Engineer: The target is an MPN domain-containing protein from Rhodobacterales, possibly just one domain of it.

Target sequence: MTDRHRERQGSGDDVPAPLGDTPRHEQADGRPFGFSEASLRGLDDLDARLPPPDALTEPAFAPSFRMTDRLRPDAAAGGGLVRDTSGAARPHYWGHRERLRTRFLDGGHAPMPEYELLELLLFNAIPKIDVKPLAKRLLAAFGDLNGVVAASEHRILQVEGADRWVYLQLRLVDGFAQRMAQARVLQREVLASWDALIAYCRTVMAHREIEQFRVLFLDRKNTVIADEALGSGTVGHVPVYPREVAKRALELNASAVILVHNHPSGDPTPSREDITMTARVMAACEAIDVTVHDHIVVGKTCEVSFRATGLL

Starting minibinder: DVREVFRALREAARSLDPEAREVLEELIEMFEELFEGGGSPRDRAILARFVRRVKRFLRRLRRRRRR

A model of the two together, with the target as the first chain:
Amino acid sequence: MTDRHRERQGSGDDVPAPLGDTPRHEQADGRPFGFSEASLRGLDDLDARLPPPDALTEPAFAPSFRMTDRLRPDAAAGGGLVRDTSGAARPHYWGHRERLRTRFLDGGHAPMPEYELLELLLFNAIPKIDVKPLAKRLLAAFGDLNGVVAASEHRILQVEGADRWVYLQLRLVDGFAQRMAQARVLQREVLASWDALIAYCRTVMAHREIEQFRVLFLDRKNTVIADEALGSGTVGHVPVYPREVAKRALELNASAVILVHNHPSGDPTPSREDITMTARVMAACEAIDVTVHDHIVVGKTCEVSFRATGLL
Amino acid sequence: DVREVFRALREAARSLDPEAREVLEELIEMFEELFEGGGSPRDRAILARFVRRVKRFLRRLRRRRRR
């Protein structure tokens, strides 16, 4: 008999994922875990007395969970940003800064090394001194611009010369990047925007220091109608409650979902717990006629699709 | 009459495998709590969605069993 999971082998791991759900399901199939005709007729009679299913108007962009949960700064005093006033003319230091600004405005970002892009950003936080050593320390500590921009407050503040003003500039850049990436995904068909969806997931999740579980809710046309974080955990585990996924799908009148979470280690290989949790979410969604299209695990530079690897 | 809905849903849930039954029963309890206060029109519409989607699921299971 044809094994459907062999058709989707990205990683070649065909072992019990289809049968892990299937043993319980095949027992249901081989012995009908069905229901009587009386039960179905009873539901039909009651359905006829309930309000029409579209009696409720739902906003298209009414997120019920904080979109910025992934952006929350660590516990630092956020209200006391203090820095030097910078209004006085600076003879030769302004010459270097002005030449760097001019190079960026004339030639854009592509010909500039990453540390020079950081220098330009740091000018906004540090008005009077040479910021090149700090820019290079940040890159050394975090690897590349992506790592610097995504780093937590406490890690940024451990870098000599970095303060809350420096962190603020980095957070603004990260926030803009995430908002721009999200705009390419919301209200778009998933198939037409799959690469943008993956890029968005990497942008918001790949560098997180703790696990977050997100759900993309889709309508019948596979248009993304909502993107919500439904769990945050520790480095190794995020609690996910299948009933909460199902509840939100009902509230949003979603027809399908895509599950997403990150591994702070950077290795997107699904754990046994990820596989078990996914199966439980799928069971909940199936009971309310919601399709789980995929589960994406986001690592540092890569991702794993449950569907592409046969785990769905 | 809302109580009839929840009774019918629980009866349907008894025929499911244990994992699906557990989740469906949790959802039923959630809706029962919402309706202890009388239920808003929004809550009633969401309950109607729940009932219809469960019916579609049960019909799929019946079709597979007949095959």

Analyst: All structures and outcomes here are computed, with none measured by experiment.

Engineer: The first variant has histidine in place of Glu26 and tyrosine in place of Phe31 on binder helix 2, plus glutamine in place of Arg56 on helix 3. The old residues pair with target Arg243, touch target Leu250 and pair with target Asp289, respectively. How does the interaction change?

Analyst: It is predicted to weaken, so the start remains the incumbent. His26 hydrogen-bonds to Arg243 and Gln56 still touches Asp289, but both salt bridges vanish, and Tyr31 only grazes target Glu251. Lost charge pairing may contribute, though no mutation is isolated.

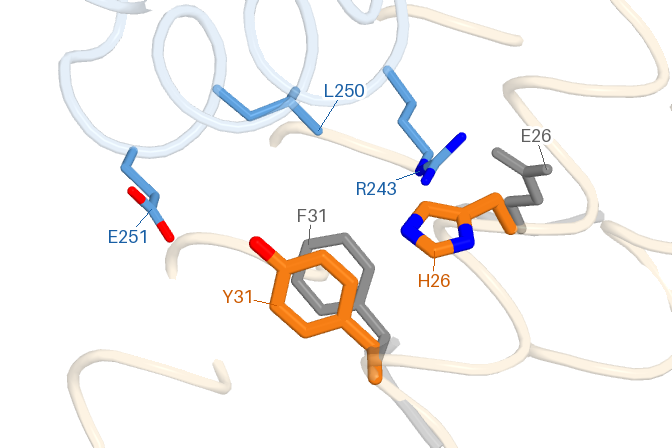
Histidine 26 and tyrosine 31 with target Arg243, Leu250 and Glu251, showing old side chains in gray, new in orange and target residues in blue. Each close-up shows one of several predicted models, with close polar atoms joined by dashes; the text follows the consensus of the predictions, so the two can differ.

Engineer: Binder Arg59, on helix 3, touches target Leu40 and forms a salt bridge with Asp44. Does alanine in its place improve binding?

Analyst: No, predicted binding stays about the same, and the incumbent stands. Ala59 has no lasting contact, and the pose shifts. The bridge seems dispensable, perhaps because binder Lys55 also pairs with Asp44.

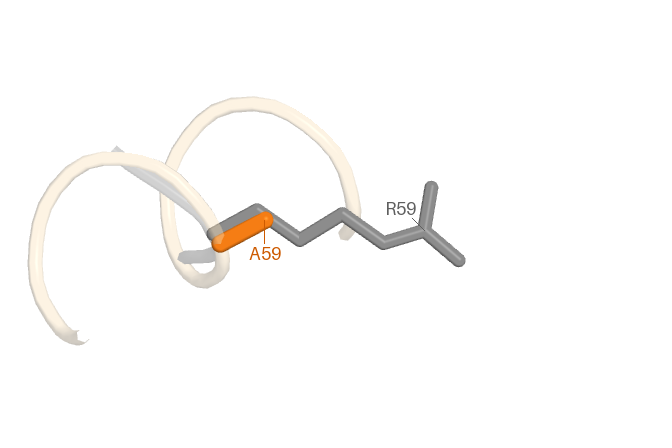
Alanine in place of Arg59, with the old binder overlaid on the new pose.

Engineer: Judge glutamine in place of Glu26, tryptophan in place of Arg53 and methionine in place of Lys55. Glu26 pairs with target Arg243. On helix 3, Arg53 hydrogen-bonds to target Asn253 and the Ala254 backbone, while Lys55 pairs with target Asp44 and Asp47. Does binding drop?

Analyst: Yes, predicted binding drops sharply, and the binder cannot be placed reliably. Several polar links are removed together, so none can be singled out.

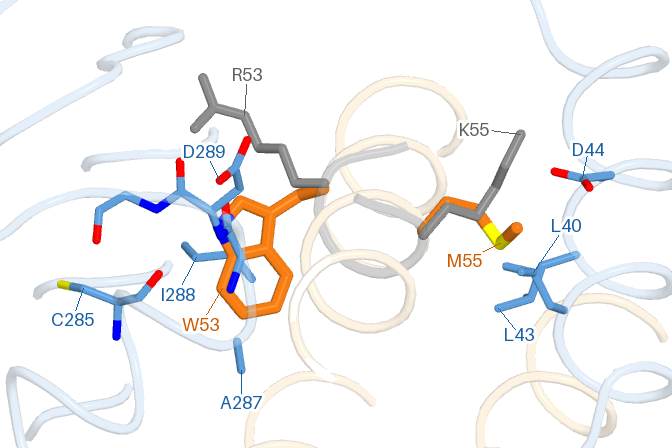
Tryptophan 53 and methionine 55 overlaid on the earlier pose, near target Leu43, Asp44, Ile288 and Asp289.

Engineer: Binder Leu27, on helix 2, rests against target Arg243 and Ala246. Will the target be bound less tightly with glutamate in its place?

Analyst: Yes, far less tightly in the prediction, with no dependable pose. Despite the nearby arginine, this spot probably needs a snug nonpolar side chain, and burying a charge is costly.

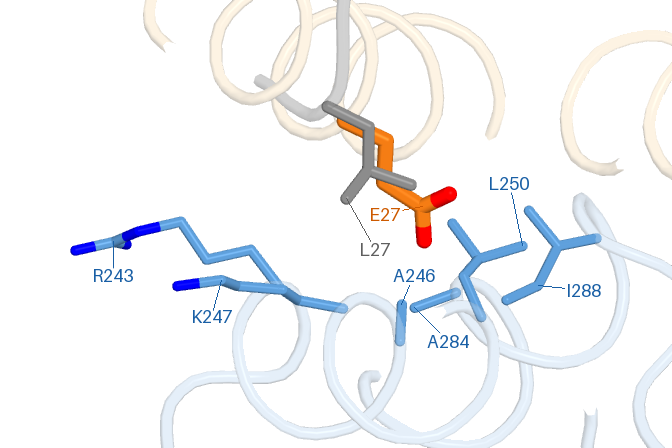
Glutamate in place of Leu27, overlaid on the earlier pose near target Arg243, Ala246 and Leu250.

Engineer: Helix 3 gets isoleucine in place of Ala45, lysine in place of Arg49 and leucine in place of Arg53. Ala45 touches target Leu56, Arg49 hydrogen-bonds to the backbone of target Leu250 and Glu251, and Arg53 to target Asn253 and Ala254. What happens to the interaction?

Analyst: It is predicted to be greatly diminished, and the pose is uncertain. Neither lysine nor leucine can copy arginine's spread of hydrogen-bond donors, a plausible but unisolated cause.

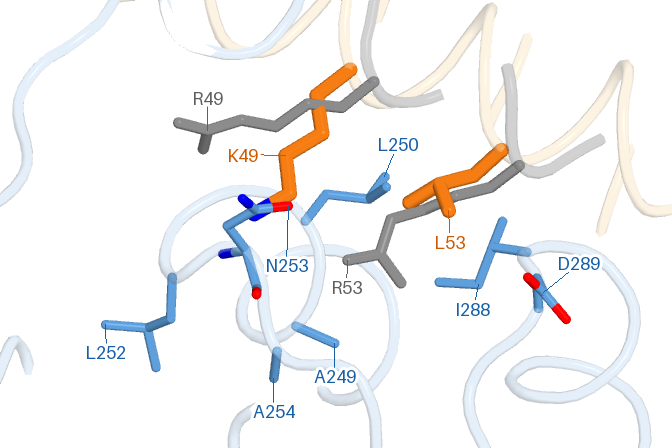
Lysine 49 and leucine 53 overlaid on the earlier pose, near target Leu250, Asn253 and Ala254.

Engineer: Besides its hydrogen bonds, binder Arg53 lies against target Ile288 and Asp289. Does tyrosine in its place, alone, improve binding?

Analyst: No, expected binding is much worse, with no trustworthy placement. A ring with one hydroxyl apparently cannot replace the charged guanidinium group.

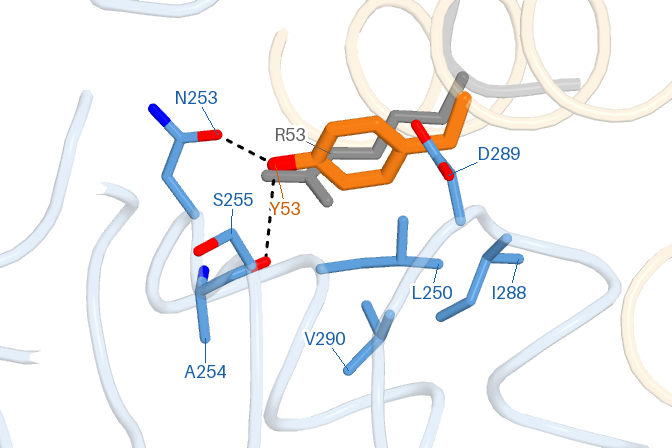
Tyrosine in place of Arg53, near target Asn253, Ala254, Ile288 and Asp289.

Engineer: Judge isoleucine in place of that same Arg53, the neighbor of target Ile288. Does binding drop?

Analyst: Yes, it is predicted to fall steeply, again without a settled pose. Every replacement so far removes arginine's charge and donors, suggesting that nonpolar contact is insufficient here.

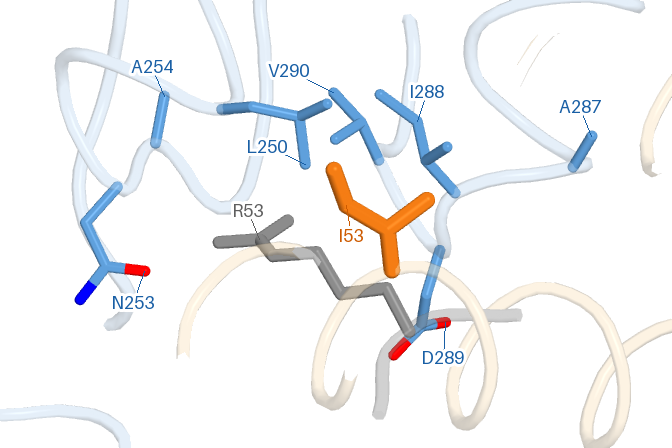
Isoleucine in place of Arg53, overlaid on the earlier pose near target Asn253, Ala254 and Ile288.

Engineer: Take tryptophan in place of Glu4 and leucine in place of Ser15 on helix 1, with histidine in place of Phe57 on helix 3. Glu4 pairs with target Arg49, Ser15 touches target Phe35, and Phe57 meets target Glu286 and Ala287. Is the target bound less tightly?

Analyst: No, about equally tightly by prediction, so nothing is kept. In a shifted pose, Trp4 lies along target Gly42, Asp45, Leu46 and Arg49, Leu15 adds target Phe33, and His57 hydrogen-bonds to the Glu286 backbone. These gains may offset losses, including binder Phe31's contact with target Leu250.

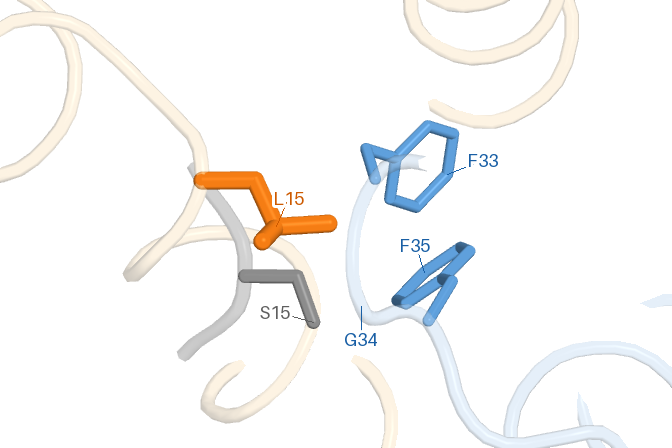
Leucine in place of Ser15, with target Phe33, Gly34 and Phe35.

Engineer: Binder Arg44, on helix 3, touches target Pro51. How does glutamate in its place alter the interaction?

Analyst: The predicted interaction is essentially unaltered, and the incumbent stays. Glu44 still touches Pro51, so the contact probably relies on the side chain's carbon stem, whatever its charge.

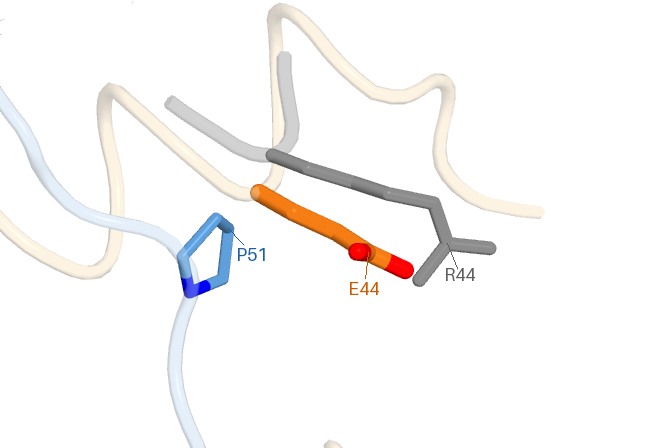
Glutamate in place of Arg44, beside target Pro51.

Engineer: Next door, binder Ala45 touches target Leu56. Does tyrosine in its place improve binding?

Analyst: Yes, predicted binding goes up, and this variant becomes the incumbent. Tyr45 meets the same Leu56. With no new partner to explain the gain, my inference is that the ring covers more nonpolar surface than a methyl group.

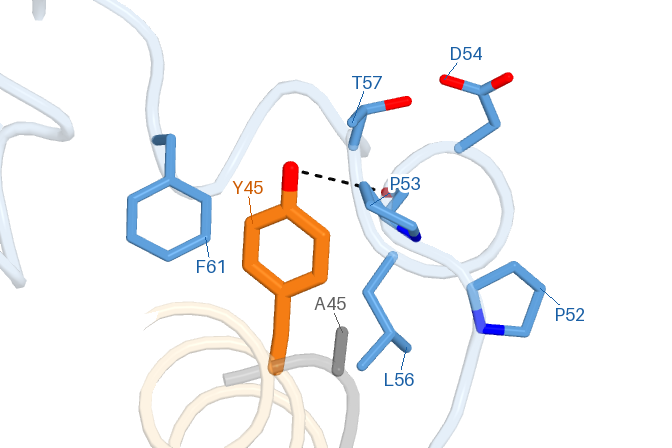
Tyrosine in place of Ala45, near target Pro53, Leu56 and Phe61.

Engineer: On that background, judge tyrosine in place of Asp17, aspartate in place of Val54 and leucine in place of Arg62. Loop residue Asp17 now has no stable contact. On helix 3, Val54 skims target Leu43 and Ala287, while Arg62 pairs with target Glu37 and touches Leu40. Does binding drop?

Analyst: Yes, heavily in the prediction, leaving no credible pose. A charge in Val54's nonpolar surroundings or the lost salt bridge could be responsible.

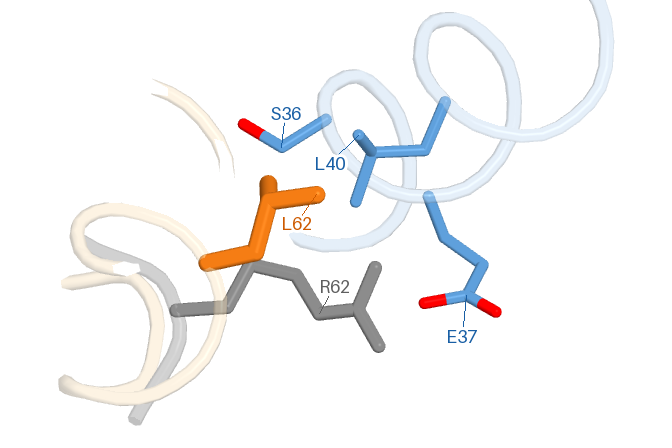
Leucine in place of Arg62, overlaid on the earlier pose near target Ser36, Glu37 and Leu40.

Engineer: Binder Ile46, on helix 3, sits against target Leu250 and Glu251. Is the target bound less tightly with tyrosine in its place?

Analyst: Yes, far less tightly as modelled. Tyr46 keeps Glu251 but trades Leu250 for target Leu56. The pose moves, and binder Glu26 loses its packing against target Arg243. The ring is probably too bulky here.

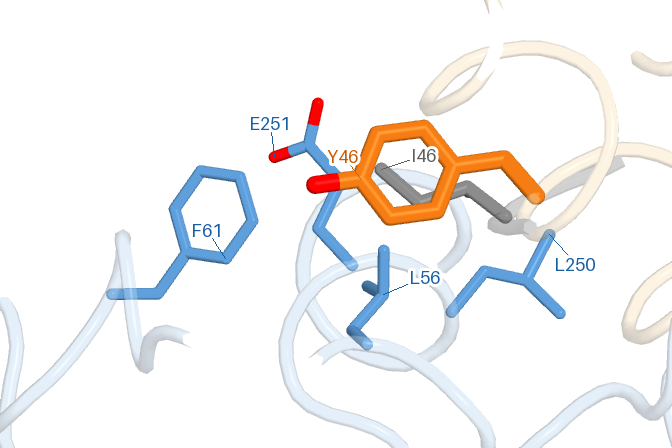
Tyrosine in place of Ile46, with target Leu56, Leu250 and Glu251.

Engineer: Back at binder Leu27, against target Arg243 and Ala246, how does tyrosine in its place affect the interaction?

Analyst: The computed interaction is much weaker. Tyr27 instead touches target Ile288 and hydrogen-bonds to the Ala284 backbone, while other contacts fall away. As with glutamate, losing leucine's compact nonpolar fit seems costly, even with a hydrogen bond gained.

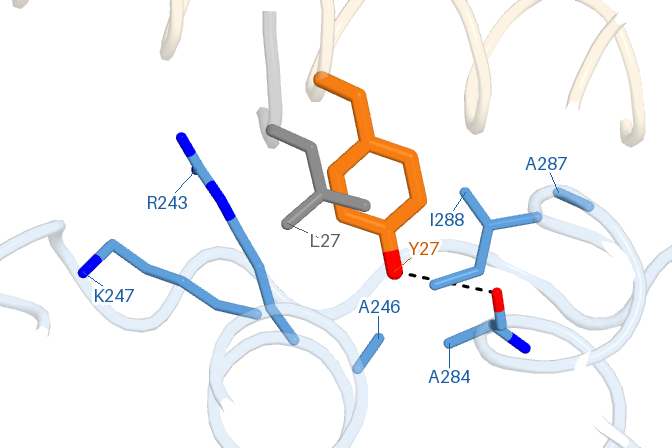
Tyrosine in place of Leu27, near target Arg243, Ala246, Ala284 and Ile288.

Engineer: Consider leucine in place of Asp17, threonine in place of Arg49 and leucine in place of Arg52. Asp17 lacks a regular partner, Arg49 bonds to the backbone of target Leu250 and Glu251, and Arg52 touches target Pro53. Does binding improve?

Analyst: No, it is predicted to be far worse. The pose shifts, Leu17 finds no partner, and Leu52 keeps Pro53. Thr49 only brushes the target, so the missing backbone bonds are a likely, though unisolated, cause.

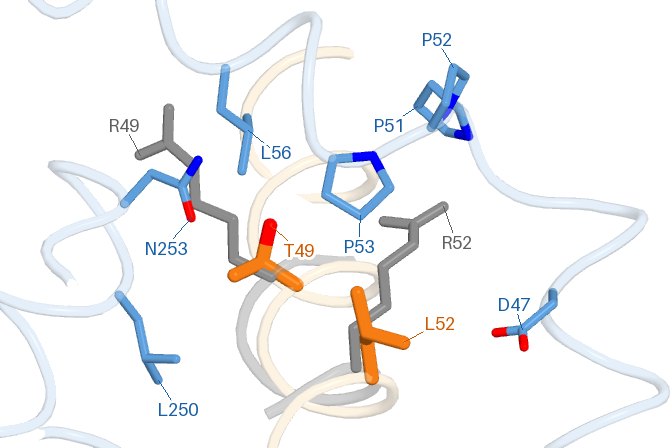
Threonine 49 and leucine 52, near target Pro53, Leu250 and Asn253.

Engineer: Binder Leu9, on helix 1, touches target Leu43. With tryptophan in its place, does binding drop?

Analyst: Yes, predicted binding drops sharply. Trp9 holds no consistent contact, the binder shifts, and its Glu4 and Val5 lose target Arg49 and Leu46. The large ring probably unseats helix 1.

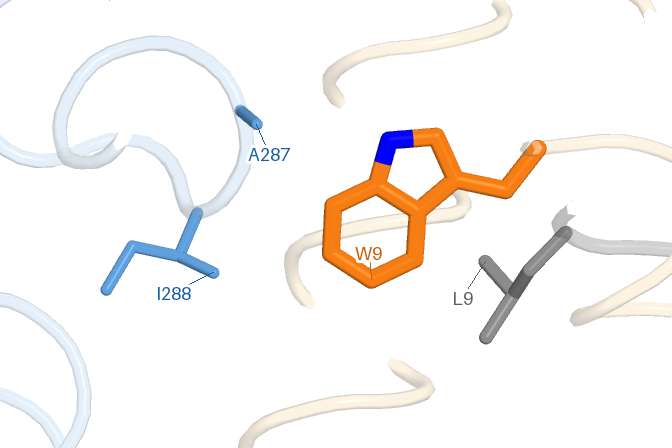
Tryptophan in place of Leu9, with the old binder overlaid on the new pose, near target Ala287 and Ile288.

Engineer: Take proline in place of Asp17, with leucine in place of Ala20 and alanine in place of Val23 on helix 2. Only Val23 has a steady partner, target Ala284. Is the target bound less tightly?

Analyst: No, more tightly by prediction, making this the incumbent. Pro17 meets target Phe33, Leu20 meets target Ala283 and Glu286, and Ala23 touches Ala283 and Ala284. Wider nonpolar coverage and a stiffer loop may help, but the credit belongs to the set.

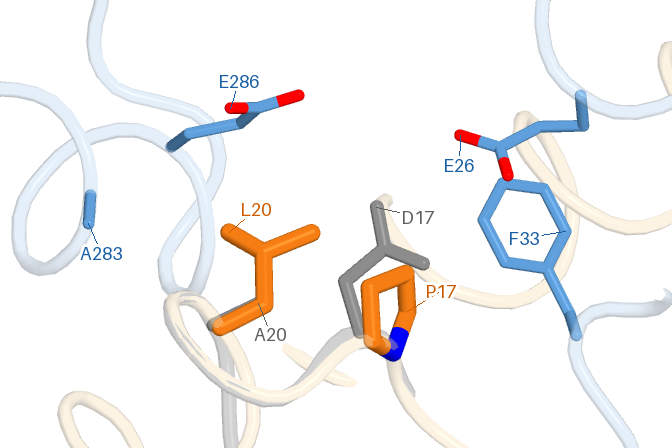
Proline 17 and leucine 20, with the old binder overlaid on the new pose, near target Phe33, Ala283 and Glu286.

Engineer: Which design is best overall?

Analyst: That one, which carries Pro17, Leu20, Ala23 and Tyr45 and has a confidently predicted interface.

Final sequence: DVREVFRALREAARSLPPELREALEELIEMFEELFEGGGSPRDRYILARFVRRVKRFLRRLRRRRRR

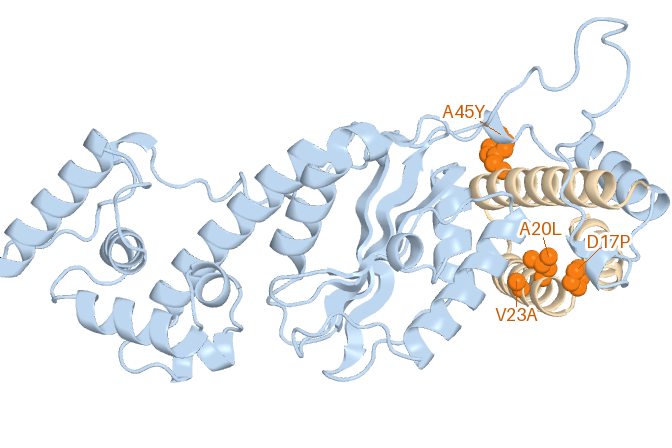
The final complex, with the target pale blue, the binder pale orange and the changed side chains as orange spheres.

Engineer: What does this target want from a binder?

Analyst: The predictions favor arginine at binder position 53, bonding to target Asn253 and Ala254, and probably at 49, bonding to the backbone around target Leu250. They favor aliphatic side chains at binder positions 9, 27 and 46, where the aromatic replacements fare much worse. A ring suits position 45, over target Leu56, and Pro17, Leu20 and Ala23 help as a group. Binder positions 44 and 59 appear tolerant. Avoid charge at 27, replacing Arg53, and stripping several salt bridges at once.